# Side-chain swaps in a minibinder against a DUF3127 protein

The target is a DUF3127 domain-containing protein from Fipvunavirus, or possibly one domain of it. Its site consists mostly of strands, with adjoining loops, and mixes nonpolar, polar and charged residues.

Target sequence: MKVIGRRVLVEQTMTKKQTKIILTGKSAPEETFDITFKVLQLGEECPEGIINVGDVPIFTKHVDFHGAKIIEEVKDVKTILHTIVYYDEIIGVE

The binder has 83 residues and meets the site through helices 1 and 3.

Starting binder sequence: SDDEVVDRHAEQAGLFLKSRFSREARRVLKEESYRAVRRVRDKVGMSASDLYFRIVQAAIKARARSPEEVKRAVRRFVERALQ

Structure prediction before any mutation:
Amino acid sequence: MKVIGRRVLVEQTMTKKQTKIILTGKSAPEETFDITFKVLQLGEECPEGIINVGDVPIFTKHVDFHGAKIIEEVKDVKTILHTIVYYDEIIGVE
Amino acid sequence: SDDEVVDRHAEQAGLFLKSRFSREARRVLKEESYRAVRRVRDKVGMSASDLYFRIVQAAIKARARSPEEVKRAVRRFVERALQ
Repeated sequence: MKVIGRRVLVEQTMTKKQTKIILTGKSAPEETFDITFKVLQLGEECPEGIINVGDVPIFTKHVDFHGAKIIEEVKDVKTILHTIVYYDEIIGVE
Repeated sequence: SDDEVVDRHAEQAGLFLKSRFSREARRVLKEESYRAVRRVRDKVGMSASDLYFRIVQAAIKARARSPEEVKRAVRRFVERALQ
């Protein structure tokens, strides 16, 4: 997939992880869903050098996602999607 | 409770689900997930967490978009799990 204009291709990964809980009155570790994001591609109208491929984006509260393509599934463990956001909906990187 | 596990995971997966499903489809996914987990959990020996994750994967794998497609995908998951 190739993004154009002022758009950014973002990878989203949903992973099921076991939380690290020390059992002080609780029975067993709890599982959590962990969502991670990564910038994969910036369209040609995006400013250079501010947001880079590999960055972990932080989005506005009202971010709107366009398209969702399944890239990888690992049963009970991980699902990876590619989606598109507008550059301006990224308010920072980690 | 099983419903509380579904609630927690739906919240944790919030942006991921928002990127894939409309608001109404997400509401239906959550409601059908409550029913599916309650019906299936004890019969297949899986945790509510594992079941919810699989339900989300099943809906995505079925390419469900509309609320009705999501409902159908989750119910098909239940049918297969109870065979």

Every structure and binding outcome here is computed rather than measured. Each trial makes one swap in the parent, the best design so far, and only an improvement is carried forward.

## Trial 1: Phe16 to Asn

Binder Phe16, in helix 1, rests against target Gln12, Thr13, Met14, Ile35, Thr79 and Leu81. For the binder carrying Asn here, predicted association is disfavored relative to the parent. No reliable pose emerges. A small polar amide probably cannot fill the largely nonpolar space that the ring occupies.

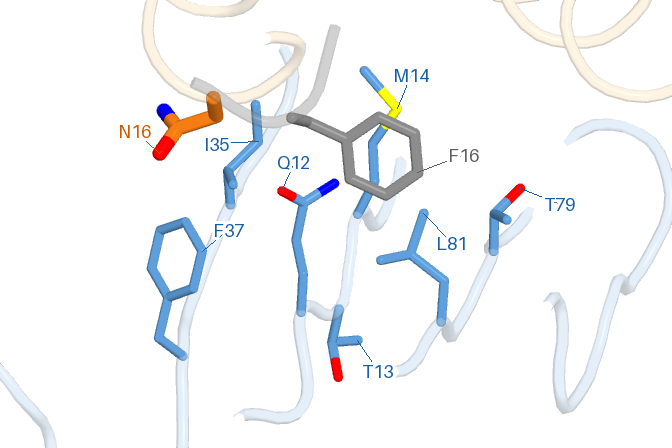
Phe16 to Asn, with the old side chain gray, the new one orange, and target residues including Met14, Ile35 and Leu81 blue. Here and below, any dashes link polar atoms that lie close in one sampled model; the description keeps to bonds found in a majority of the models.

## Trial 2: Lys61 to Leu

Binder Lys61, in helix 3, only grazes target Ile70 and Glu73. The Leu variant seems, in the prediction, to bind less strongly than the parent. Its placement is uncertain, and the lysine's marginal contacts do not explain the loss.

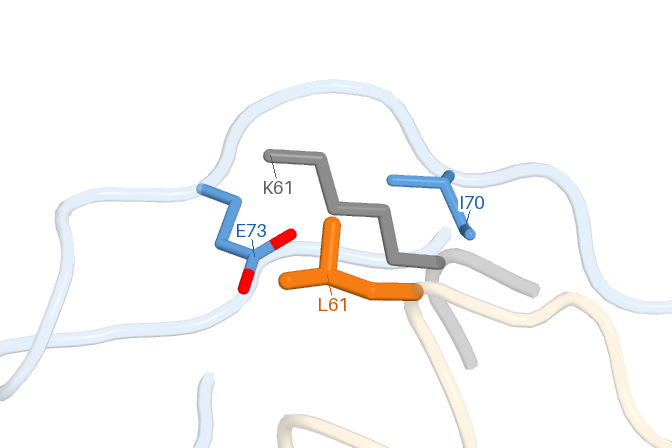
Lys61 to Leu, with target Ile70 and Glu73.

## Trial 3: Phe53 to Val

Binder Phe53, in helix 3, lies among target Met14, Lys16, Phe33, Asp76, Val77 and Lys78. Swapping it for Val gives a binder predicted to be looser than the parent. The complex is not modelled with confidence. Valine is hydrophobic, but likely too short to cover the same surface.

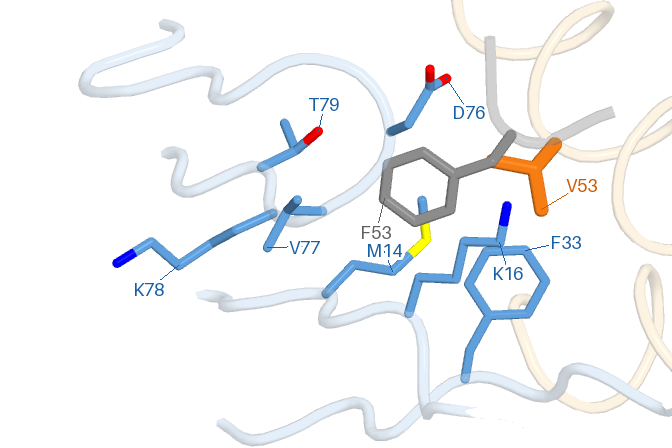
Phe53 to Val, with target residues including Met14, Lys16 and Phe33.

## Trial 4: Gln57 to Asp

Binder Gln57, in helix 3, hydrogen-bonds to target Thr79 and the backbone of Val74 and Asp76. In silico, Asp here should lower affinity. No dependable pose results. Aspartate is shorter, cannot donate side-chain hydrogen bonds, and brings negative charge near target Asp76; any of these may matter.

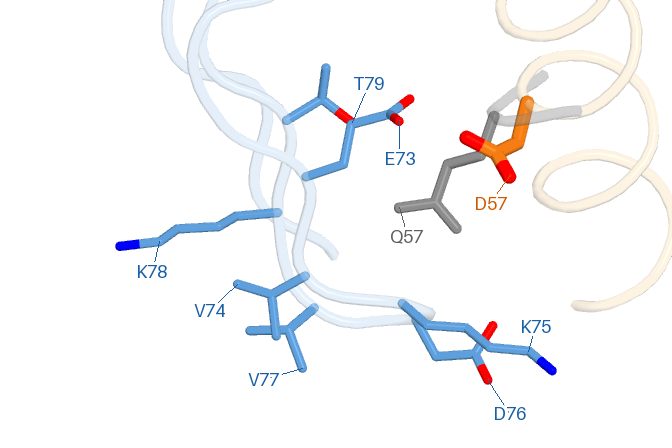
Gln57 to Asp, with the target stretch from Glu73 to Thr79.

## Trial 5: Phe53 to Gly

This swap removes the binder ring that lies against target Met14, Lys16, Phe33 and their neighbors. With Gly, the design ends up binding worse in the prediction. Its position on the target is unresolved. Glycine offers no side chain for packing and may also loosen helix 3.

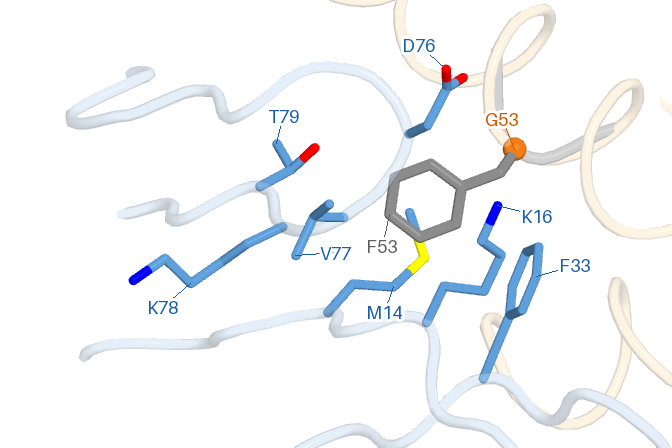
Phe53 to Gly, laid onto the parent's pose, with target residues including Met14, Lys16 and Phe33.

## Trial 6: Phe53 to Tyr

Tyr adds a hydroxyl to the same binder ring, beside target Met14, Phe33 and Val77. In this variant, the computed hold on the target is weaker. Again there is no trustworthy pose. Together with Val and Gly, this suggests a space closely matched to phenylalanine, with little tolerance for a polar tip.

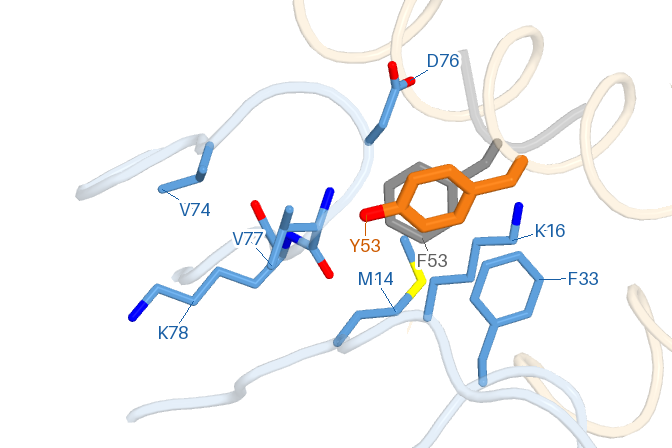
Phe53 to Tyr, with target residues including Met14, Phe33 and Val77.

## Trial 7: His9 to Met

Binder His9, in helix 1, sits against target Thr32 and Phe33. For the binder carrying Met, modelled association is disfavored relative to the parent. New contacts cannot be assigned reliably. A flexible chain may be a poor substitute for the compact, flat histidine ring.

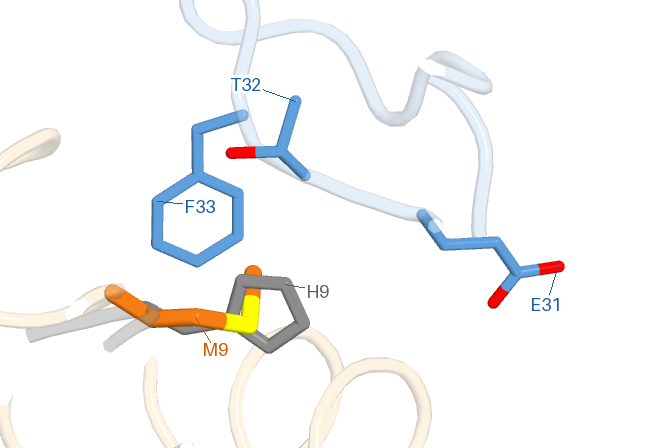
His9 to Met, with target Glu31, Thr32 and Phe33.

## Trial 8: Val56 to Ile

Binder Val56, in helix 3, touches target Met14. The Ile variant seems, by prediction, to bind far more strongly than the parent, and becomes the new parent. Ile56 still touches Met14. Its extra carbon may make this nonpolar contact snugger, although an unchanged partner does little to explain so large a gain.

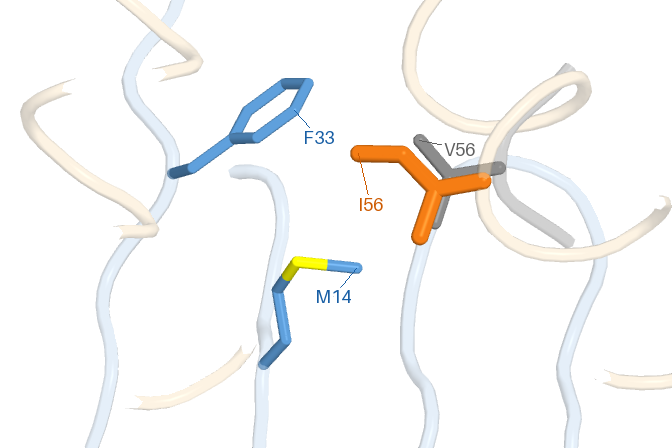
Val56 to Ile, with target Met14 and Phe33.

## Trial 9: Phe16 to Trp

In the new parent, binder Phe16 contacts target Gln12, Met14, Ile35, Thr79 and Leu81. Swapping it for Trp gives a binder predicted to be far looser. No convincing pose is found. The double ring is probably too bulky, which, with the Asn result, points to a need for the proper size as well as nonpolar character.

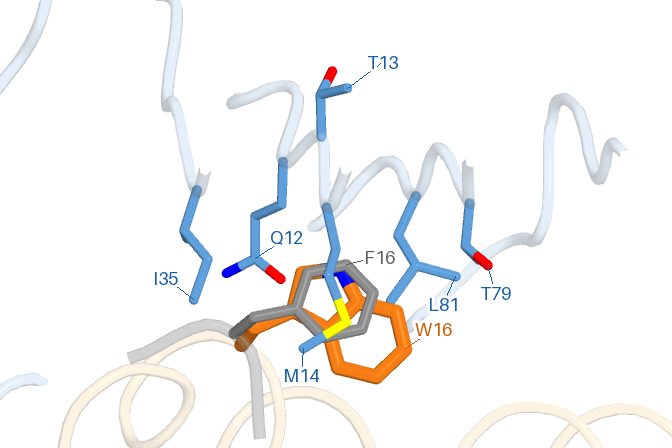
Phe16 to Trp, with target residues including Met14, Ile35 and Leu81.

## Trial 10: His9 to Met

This swap returns in the Ile56 parent, where binder His9 touches target Glu31, Thr32 and Phe33. In silico, it should lower affinity sharply.

Met9 keeps only the Phe33 contact. Binder Ala13 gains contact with target Phe33, but binder Tyr52 loses it, and binder Arg8 and Gln12 lose their hydrogen bonds to the target backbone at Glu31 and Phe33, respectively. Histidine may therefore help align helix 1 along this strand.

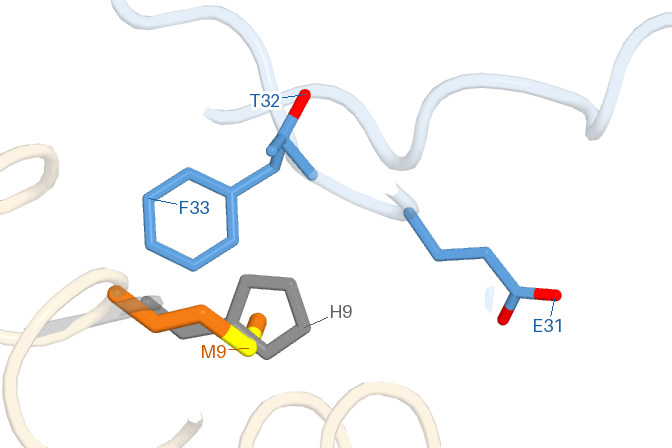
His9 to Met, with target Glu31, Thr32 and Phe33.

## Trial 11: Lys18 to Gly

Binder Lys18, in helix 1, hydrogen-bonds to the backbone of target Lys61, in a loop. With Gly, the design ends up binding far worse in the prediction. Its docking is uncertain. Losing the link to the loop and destabilizing the helix are both plausible causes, and this swap cannot separate them.

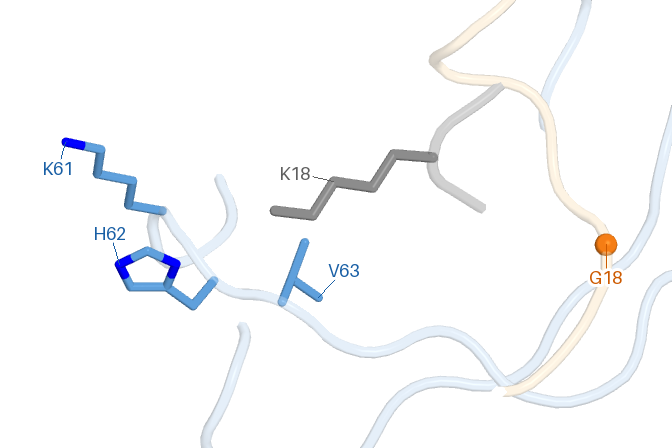
Lys18 to Gly, laid onto the parent's pose, with target Lys61, His62 and Val63.

## Trial 12: Arg54 to Asn

Binder Arg54, in helix 3, forms a salt bridge with target Asp76. In the Asn variant, the predicted hold on the target is weaker. Asn54 still reaches Asp76 through a hydrogen bond, but a neutral amide probably cannot replace the attraction between opposite charges.

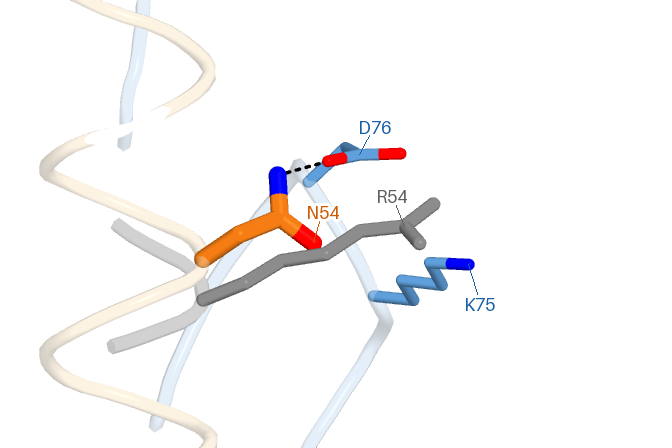
Arg54 to Asn, with target Lys75 and Asp76.

## Trial 13: His9 to Tyr

Here a larger ring replaces binder His9, which lies along target Glu31, Thr32 and Phe33. For the binder carrying Tyr, computed association is strongly disfavored relative to the parent. It has no well-defined pose. Aromatic character alone appears insufficient, so histidine's size or polarity may matter.

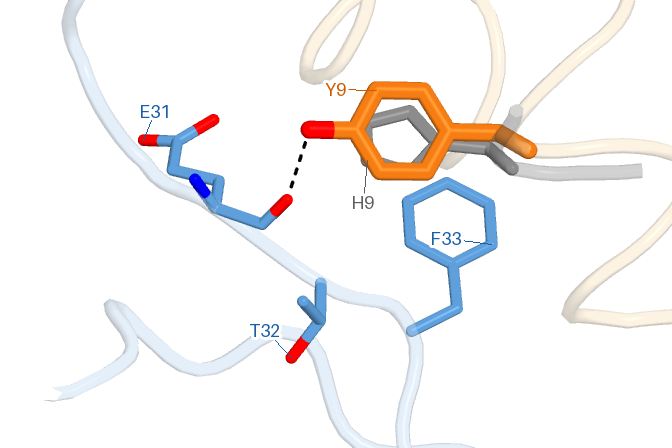
His9 to Tyr, with target Glu31, Thr32 and Phe33.

## Trial 14: Ile56 to Trp

Binder Ile56 rests on target Met14. The Trp variant seems, as modelled, to bind far less strongly than the parent. Its contacts cannot be trusted. The gap here probably accepts the small step from Val to Ile, whereas an indole ring would push the surfaces apart.

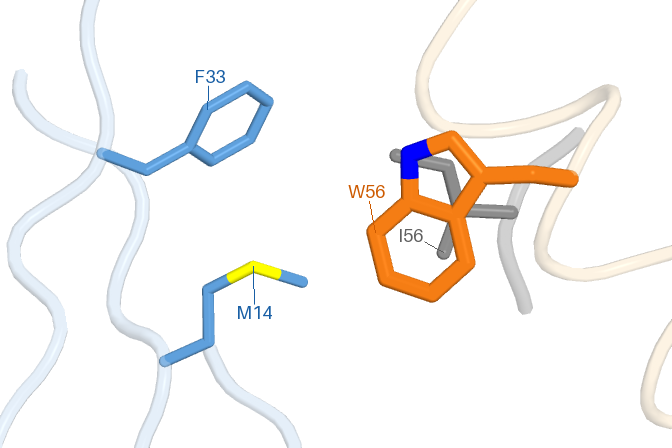
Ile56 to Trp, with target Met14 and Phe33.

## Trial 15: His9 to Glu

Binder His9, against target Glu31, Thr32 and Phe33, now becomes acidic. The resulting binder is predicted to be far looser than the parent. No reliable arrangement emerges. Repulsion from target Glu30 and Glu31 may contribute, but neutral Met and Tyr also lose ground, so the likely common cause is the loss of histidine's particular fit.

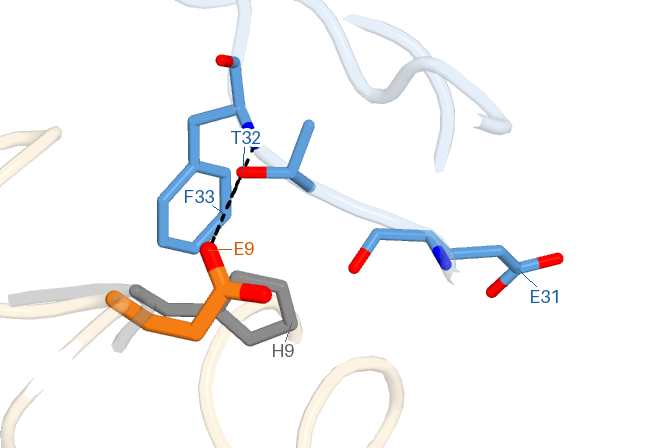
His9 to Glu, with target Glu31, Thr32 and Phe33.

## Trial 16: Gln57 to Asp

In the Ile56 parent, binder Gln57 touches target Glu73 and hydrogen-bonds to target Thr79 and the backbone of Val74. In silico, Asp should lower affinity greatly. The pose is again doubtful. In both parents, a short acid appears unable to stand in for glutamine's longer, hydrogen-donating side chain.

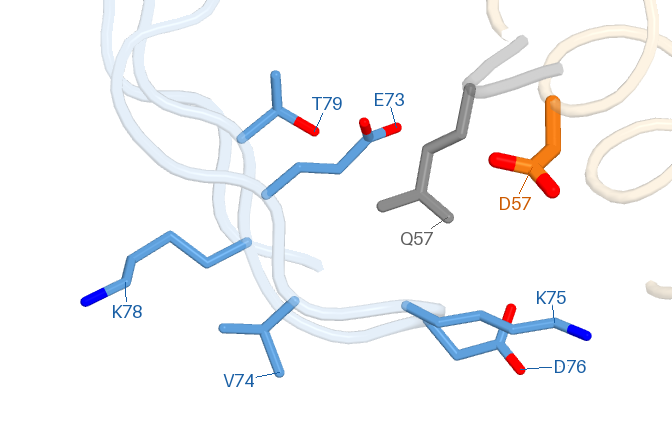
Gln57 to Asp, with target residues including Glu73, Val74 and Thr79.

## Trial 17: Arg20 to Tyr

Binder Arg20, in helix 1, makes only glancing contact with target Ala68 and Leu81. With Tyr, the design ends up binding far better in the prediction, and the swap is kept.

Tyr20 lies against target Ile70 and Leu81, whose nonpolar side chains likely suit a ring better than a charged group. Elsewhere, binder Ile56 gains contact with target Phe33, binder Gln57 with target Lys75, and binder Arg63 with target Ile70. Binder Gln12 stops packing against target Phe33 but keeps its hydrogen bond to that backbone.

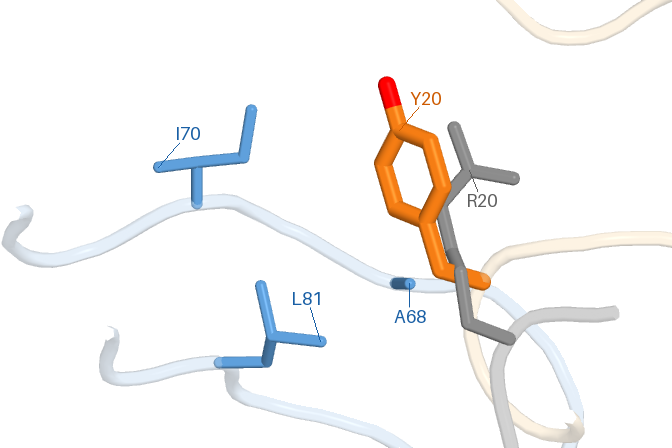
Arg20 to Tyr, with target Ala68, Ile70 and Leu81.

## The resulting design

The best design carries Val56 to Ile and Arg20 to Tyr. It is predicted to bind far better than the start, and its interface is modelled with confidence.

Final binder sequence: SDDEVVDRHAEQAGLFLKSYFSREARRVLKEESYRAVRRVRDKVGMSASDLYFRIIQAAIKARARSPEEVKRAVRRFVERALQ

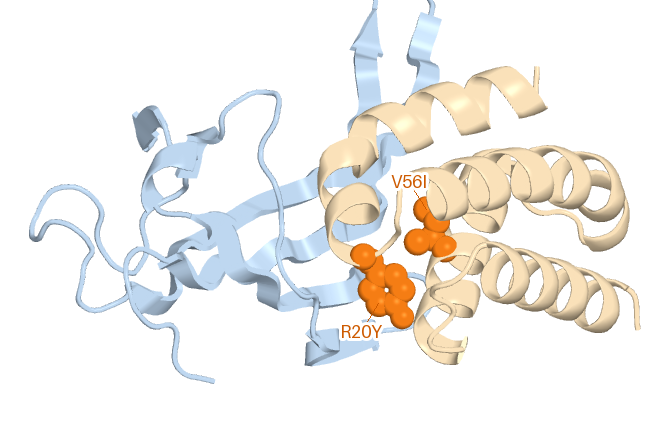
The whole final complex, with the target pale blue, the binder pale orange, and the changed side chains, Tyr20 and Ile56, as orange spheres.

## What this target wants from a binder

The predictions favor closely fitted nonpolar side chains around target Met14: Phe at binder positions 16 and 53, and Ile at 56. They also favor Tyr at binder position 20, extending the packing onto target Ile70 and Leu81.

Around this core, they favor keeping specific polar residues. Binder His9 lies along the target strand from Glu31 to Phe33, binder Gln57 hydrogen-bonds to target Thr79 and the nearby backbone, binder Lys18 reaches the backbone of a target loop, and binder Arg54 pairs its positive charge with target Asp76. Lys is also preferred to Leu at binder position 61, for reasons the contacts leave unclear.

In the binder, the predictions argue against shrinking or enlarging Phe16 or Phe53, putting Trp at 56 or Gly at 18, replacing His9 with Met, Tyr or Glu, and using Asn at 54 or Asp at 57. They favor instead a small increase in size at an existing nonpolar contact, and a ring where a charged side chain leaves nonpolar target surface largely unused.